Minibinder design review: ribonuclease VapC

The target was ribonuclease VapC.

Target sequence: MIVLDTSALLDFLIGRPQKPRLLSRIAEDADLHAPHLIDVEALHALGRLVRTGVVSPERAAEARADAGSLTITRYPLGAMADRVWALRDNLSAYGASFVALAEALAAPLVTCDRRLARVSRHYVDVEAF

Starting binder: SERLENIVKLISDPDFTSKLDELVDSGASNEEMVAVLKEFKEEFSKTYPIIGEIIQGMIDELQQ

Predicted complex (target, then binder):
Amino acid sequence: MIVLDTSALLDFLIGRPQKPRLLSRIAEDADLHAPHLIDVEALHALGRLVRTGVVSPERAAEARADAGSLTITRYPLGAMADRVWALRDNLSAYGASFVALAEALAAPLVTCDRRLARVSRHYVDVEAF
Amino acid sequence: SERLENIVKLISDPDFTSKLDELVDSGASNEEMVAVLKEFKEEFSKTYPIIGEIIQGMIDELQQ
Repeated sequence: MIVLDTSALLDFLIGRPQKPRLLSRIAEDADLHAPHLIDVEALHALGRLVRTGVVSPERAAEARADAGSLTITRYPLGAMADRVWALRDNLSAYGASFVALAEALAAPLVTCDRRLARVSRHYVDVEAF
Repeated sequence: SERLENIVKLISDPDFTSKLDELVDSGASNEEMVAVLKEFKEEFSKTYPIIGEIIQGMIDELQQ
């Protein structure tokens, strides 16, 4: 069981050859969890990668199709709102949503975001890639 | 999906994952990674054309 953040989801879907341990970590764990807002942020972040030329439109289309096939248990923000608010001095509402979920599930947070990882380690077990 | 199954098959291949780990740990350039990926693409494409396409996607990303 892991909580997957947007950065790790995108790097897995793109299949970044620079992060083979991330790819294996996600592929071996069938029990993936995230807040619903991962879907909106993933589209926003992927769109930015296409506009800046980092990812081709064709690669992005493949990543979106693969995201549709990937089973992720999703959670509404309302279930975590009080904890997200309590974390506001140290984390954005987005980052706090992932941390609050990881706390609630007693599961590690898997991320490629080094700034999120550094702060989140104060609250939960973090696997940074 | 068939594509996800083939991604898992690729990253479960110990030669592929071990070689990529080696390249990452050594600080290999994009050109060095592309050269190795082309070798794997040729080998996998003999049996698994979809894996060959997945590897081509990795190559294309490294060359942008």

All structures and outcomes below were computed, and none was confirmed by experiment.

Step 1. With L20D/D21P, the binder's predicted hold on the target loosened. Binder L20, in helix 2, had packed against target P17 and P20, while binder D21 only grazed target P20 and R21. The variant could not be placed reliably. A carboxylate suits nonpolar proline rings poorly, and a new proline can disrupt a helix, so either mutation could have been responsible.

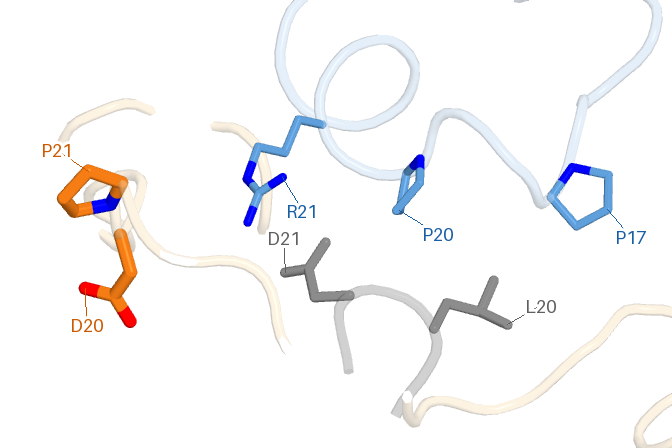
L20D/D21P overlaid on the earlier pose near target P17, P20 and R21, with old side chains gray, new ones orange and target residues blue. The close-ups each come from a single predicted structure, whose polar contacts are dashed; the discussion ignores those that don't recur across predictions.

Step 2. For M58I, the prediction was poorer binding. Binder M58, in helix 4, had rested on target G15 and P17, and the isoleucine variant had no dependable pose. Both side chains are hydrophobic, so shape probably mattered: flexible methionine may follow this loop better than a shorter, branched residue.

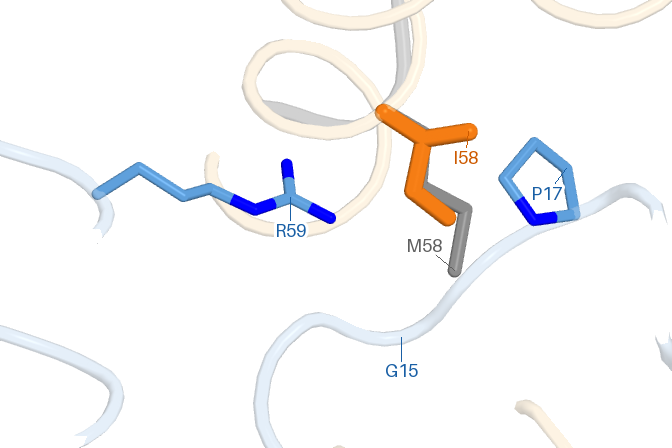
M58I overlaid on the earlier pose, with target G15, P17 and R59.

Step 3. V8T/L62F was expected to bind less well. Binder V8, in helix 1, had been at the fringe of target A27, and binder L62, in helix 4, had packed on target P17 and Q18. The variant's position was uncertain. A bulky ring may have fitted the loop poorly, though the new hydroxyl at position 8 could also have contributed.

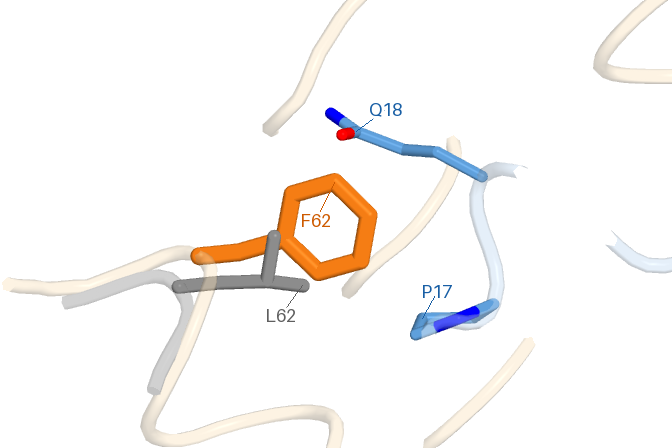
L62F beside target P17 and Q18.

Step 4. Modeling suggested that S1R/L62T cost the binder affinity. Binder S1, at the chain's start, had only brushed target D66 and S69, and no clear binding arrangement emerged for the variant. Threonine offers less nonpolar surface than leucine for covering target P17 and Q18, a plausible explanation that could not be separated from the added arginine.

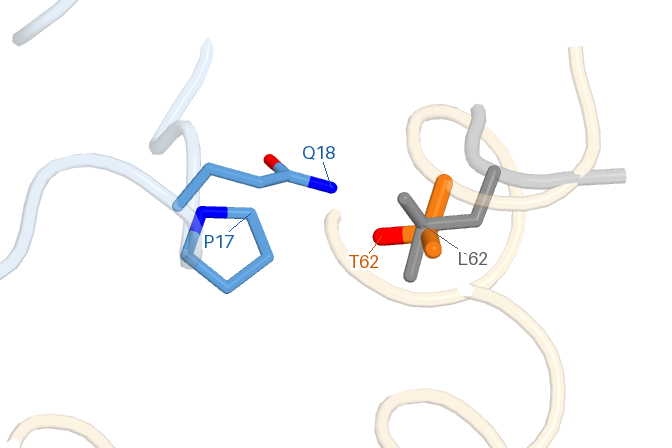
L62T beside target P17 and Q18.

Step 5. The computed consequence of F16A/D21Q for complex formation was a loss. Of these helix 2 residues, binder F16 had no persistent target contact and D21 only marginal ones, so the contacts did not explain the result. The variant's pose was unresolved. The phenylalanine may have supported the binder's own fold.

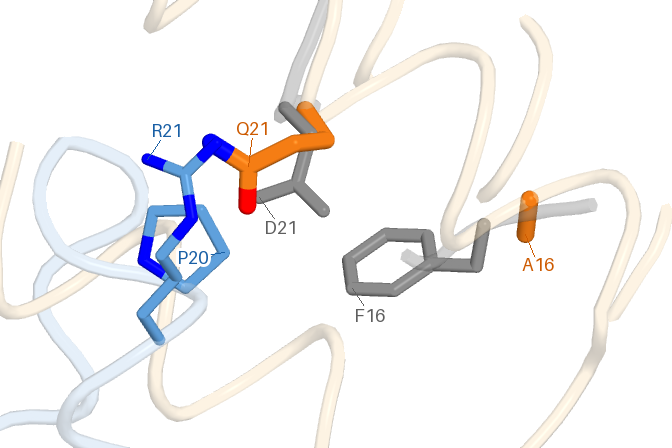
F16A/D21Q overlaid on the earlier pose, with target P20 and R21.

Step 6. With D25E, the predicted hold was about unchanged. Binder D25, in helix 2, had formed a salt bridge with target R21, whereas the longer glutamate kept no lasting contact. Elsewhere, binder S1 gained a hydrogen bond to target S69, and binder M58 lost its packing on target G15. The salt bridge appeared dispensable, and the starting design remained the reference.

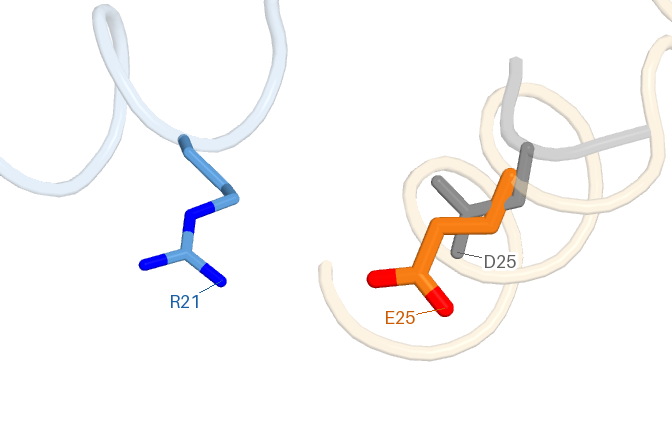
D25E beside target R21.

Step 7. The verdict on T17N/D21Q was improved predicted binding. In helix 2, binder T17 had scarcely reached target S24, but N17 hydrogen-bonded to it. Binder Q21 packed on target R21, which the aspartate had only skimmed, and binder I11 gained packing on target S24. The longer amide side chains plausibly reached this target helix better. Neither was tested alone, though the result cast suspicion on F16A in step 5. This variant became the reference.

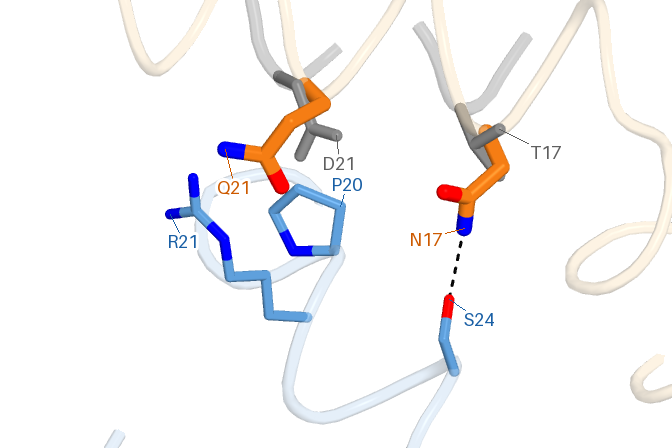
T17N/D21Q with target P20, R21 and S24.

Step 8. L20K/L62Y was expected to bind far more poorly. Binder L20 had covered target P17 and P20, and binder L62 had covered target P17 and Q18. The variant could not be positioned with confidence. Both leucines around target P17 changed together, and either the charge or the large ring may have spoiled their fit.

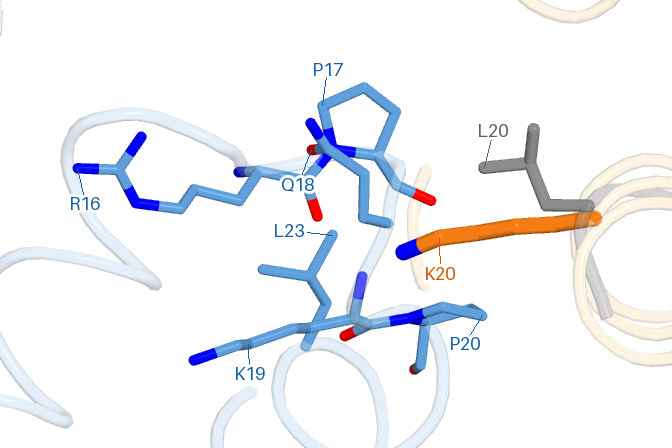
L20K overlaid on the earlier pose, with target R16, P17, Q18, K19, P20 and L23.

Step 9. Modeling suggested that, upon R3E/G57Q, the binder lost much of its affinity. Binder R3, in helix 1, had packed against and formed salt bridges with target E62 and D66, despite lying near the like-charged target R59. Binder G57, in helix 4, had just touched that arginine. No trustworthy pose remained. Glutamate probably repelled the acidic pair, while a side chain at position 57 may have added crowding.

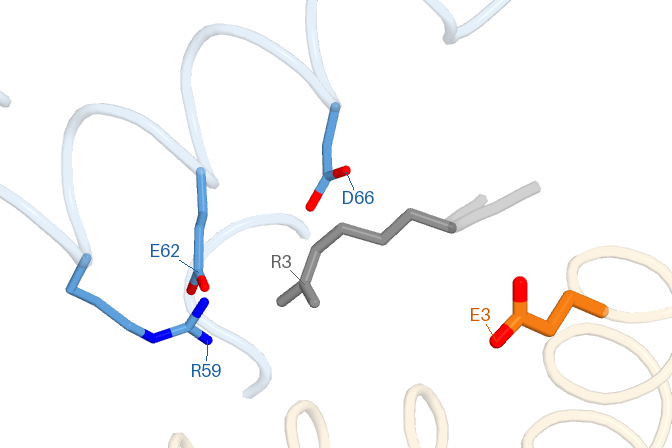
R3E overlaid on the earlier pose, with target R59, E62 and D66.

Step 10. For R3N/M58N, the computed consequence was a large loss, with no settled arrangement of the complex. Neutral asparagine could not reproduce binder R3's salt bridges to target E62 and D66. At binder position 58, it put a short polar group where methionine had covered target G15 and P17. Both changes plausibly hurt, in unknown proportions.

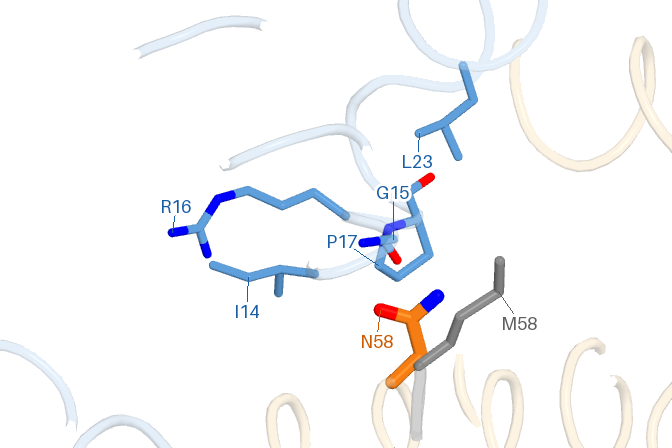
M58N overlaid on the earlier pose, with target I14, G15, R16, P17 and L23.

Step 11. With L20Y/G57I, the predicted hold loosened. Binder L20 had lain against target P17 and P20, and binder G57 at the edge of target R59. The variant's placement was doubtful. Both mutations added bulk, perhaps more than these sites allowed. Aspartate, lysine and tyrosine had now all accompanied losses at position 20, but always with a second mutation.

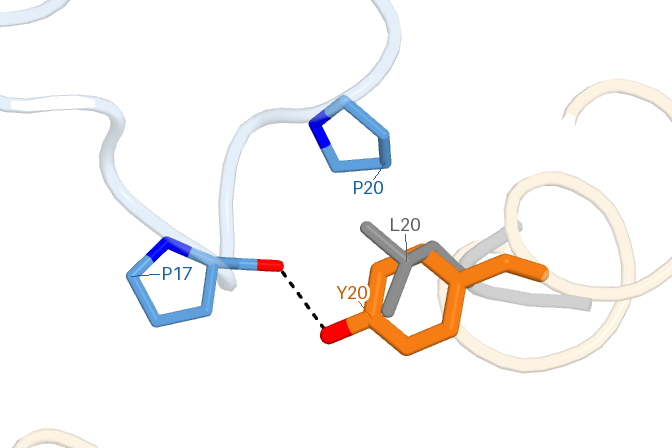
L20Y beside target P17 and P20.

Step 12. The prediction for V24Y was much poorer binding. Binder V24, in helix 2, had nestled against target Q18 and P20, and the tyrosine variant had no convincing pose. This single mutation suggested a close fit that favored a compact nonpolar side chain.

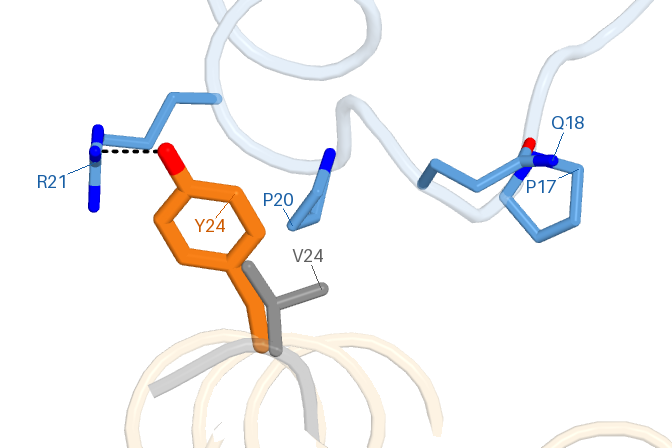
V24Y with target P17, Q18, P20 and R21.

Step 13. V24T/L62Y was likely, by the modeling, to bind far worse. The original binder residues had flanked target Q18, with V24 also touching target P20 and L62 touching target P17. The variant's pose was unreliable. Threonine keeps valine's size but adds polarity. Since L62Y had also featured in the large loss of step 8, the threonine's own cost remained unclear.

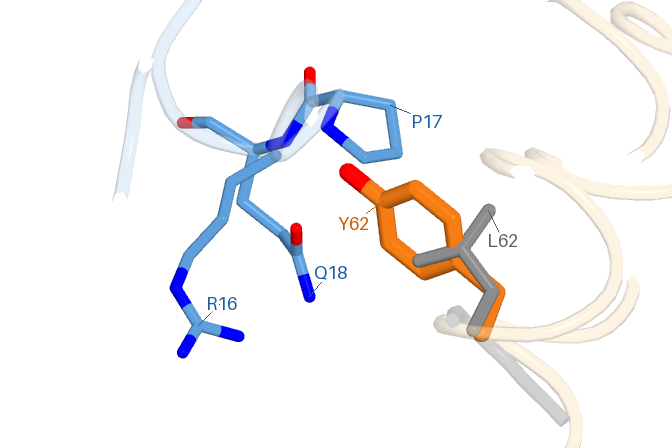
L62Y overlaid on the earlier pose, with target R16, P17 and Q18.

Step 14. Modeling suggested that the binder lost affinity upon N30L/L62I. Binder N30, in helix 3, had made only glancing contact with target Q18, and the variant lacked a well-defined pose. Isoleucine preserves leucine's size and hydrophobicity, so the packing of binder position 62 on target P17 and Q18 may depend on exact shape. That reading fitted the phenylalanine, threonine and tyrosine variants too, although none isolated the position.

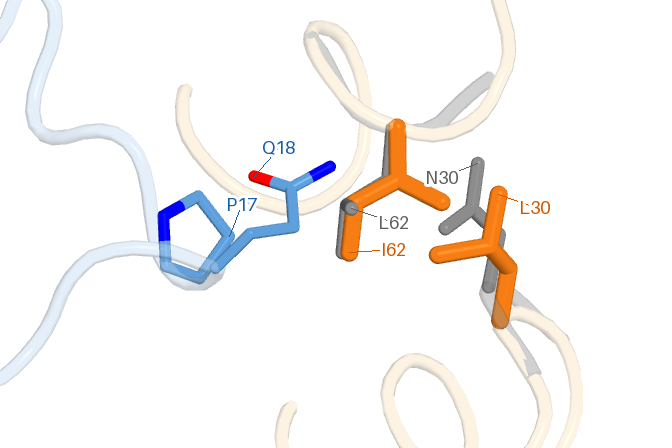
N30L/L62I with target P17 and Q18.

Step 15. The computed consequence of E61L was a large gain. Binder E61, in helix 4, had packed on target I14 and formed a salt bridge with target R16. Leucine gave up that bridge and packed on target I14 and P17. Binder N17 gained a hydrogen bond to the backbone of target P20, while binder L20 and L37 lost their packing on target P17. Covering nonpolar surface apparently outweighed a charge pair, which water may weaken. This variant became the reference.

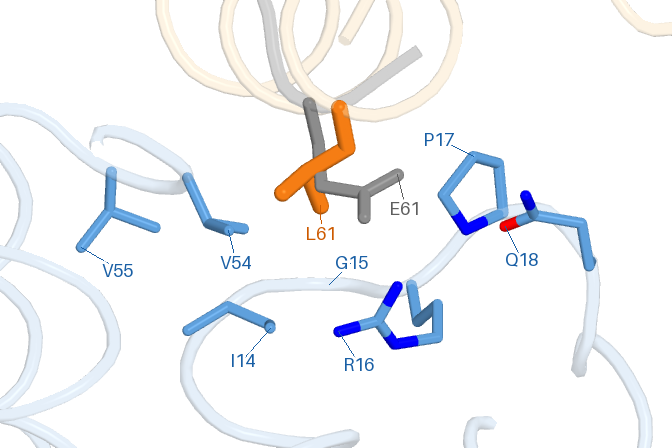
E61L with target I14, G15, R16, P17, Q18, V54 and V55.

Step 16. With I7Y/I11V, both in helix 1, the predicted hold tightened. Binder I7 had been barely in reach of target F12 and D66, whereas Y7 packed on target F12 and G15 and hydrogen-bonded to the F12 backbone. Binder I11 had contacted target L23, S24 and A27, and the smaller valine kept only L23. Binder V8 now packed on target A27, and binder N17 packed on target P20 and again bonded to target S24. The salt bridge from binder D25 to target R21 lapsed, as did binder L61's contact with target P17. The tyrosine's reach offered a likely explanation, but valine may have helped the helix settle. Both mutations entered the reference.

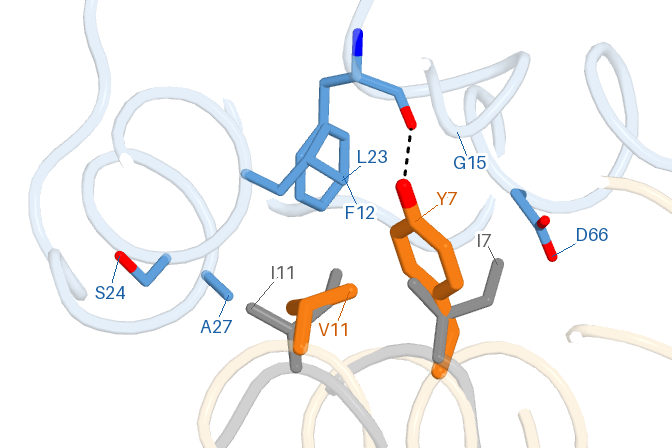
I7Y/I11V with target F12, G15, L23, S24, A27 and D66.

Step 17. The verdict on Y7L/L61V was poorer predicted binding. Binder L7 still packed on target F12 but lacked tyrosine's backbone hydrogen bond and its contact with target G15. Binder L61 had packed on target I14 and R16, whereas V61 only brushed target R16 and P17. Binder L4 gained packing on target F12 and D66, and binder N17 lost its bond to target S24. Both replacements were probably too short, and neither was kept.

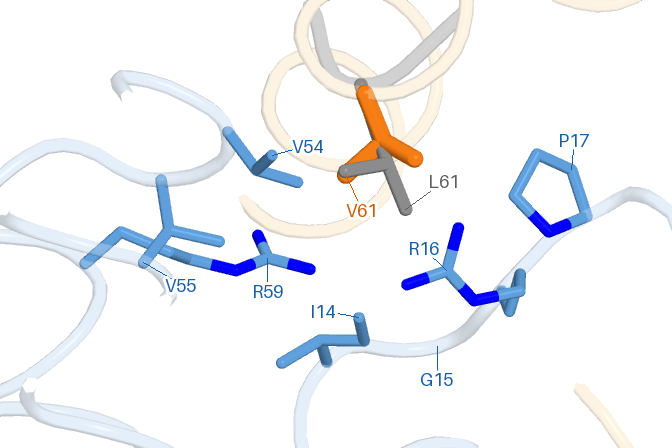
L61V with target I14, G15, R16, P17, V54, V55 and R59.

The best design overall came from step 16 and carried I7Y/I11V/T17N/D21Q/E61L. Its modeled interface was confident, and it was predicted to bind far better than the starting design.

Final binder: SERLENYVKLVSDPDFNSKLQELVDSGASNEEMVAVLKEFKEEFSKTYPIIGEIIQGMIDLLQQ

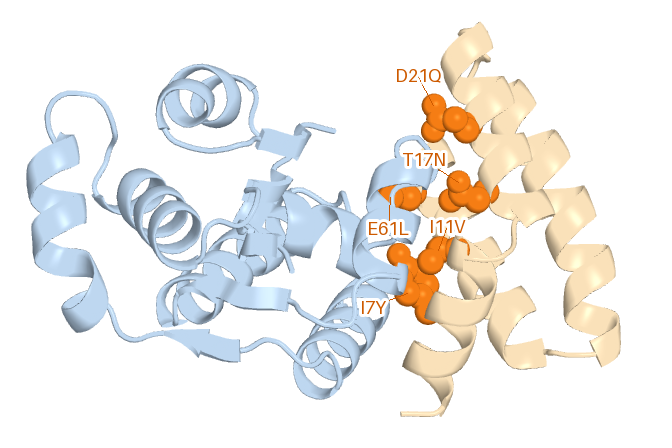
The whole final complex, with the target pale blue, the binder pale orange and side chains that differ from the start as orange spheres.

The predictions favored a closely fitted, mostly nonpolar surface around the target stretch from I14 to P20. Binder L20, M33, L37, M58 and L62 surrounded target P17, with binder V24 against target Q18 and P20. Single mutations gave the firmest guidance: leucine over glutamate at binder position 61, methionine over isoleucine at 58, and valine over tyrosine at 24. Paired mutations supported keeping leucine at 20 and 62.

Around that core, the predictions favored a positive side chain at binder position 3 for target E62 and D66, and tyrosine at 7 to meet target F12 with both packing and a hydrogen bond. Valines at binder positions 8 and 11 covered target A27 and L23, while amides at 17 and 21 engaged target P20, R21 and S24. The salt bridges to target R16 and R21 appeared expendable. The changes to avoid, on these predictions, were charged, polar or aromatic replacements around the target prolines, shorter branched residues at binder positions 58 and 61, and, more tentatively, removing binder F16 or adding a side chain at G57, whose backbone hydrogen-bonded to target R59 in the final model.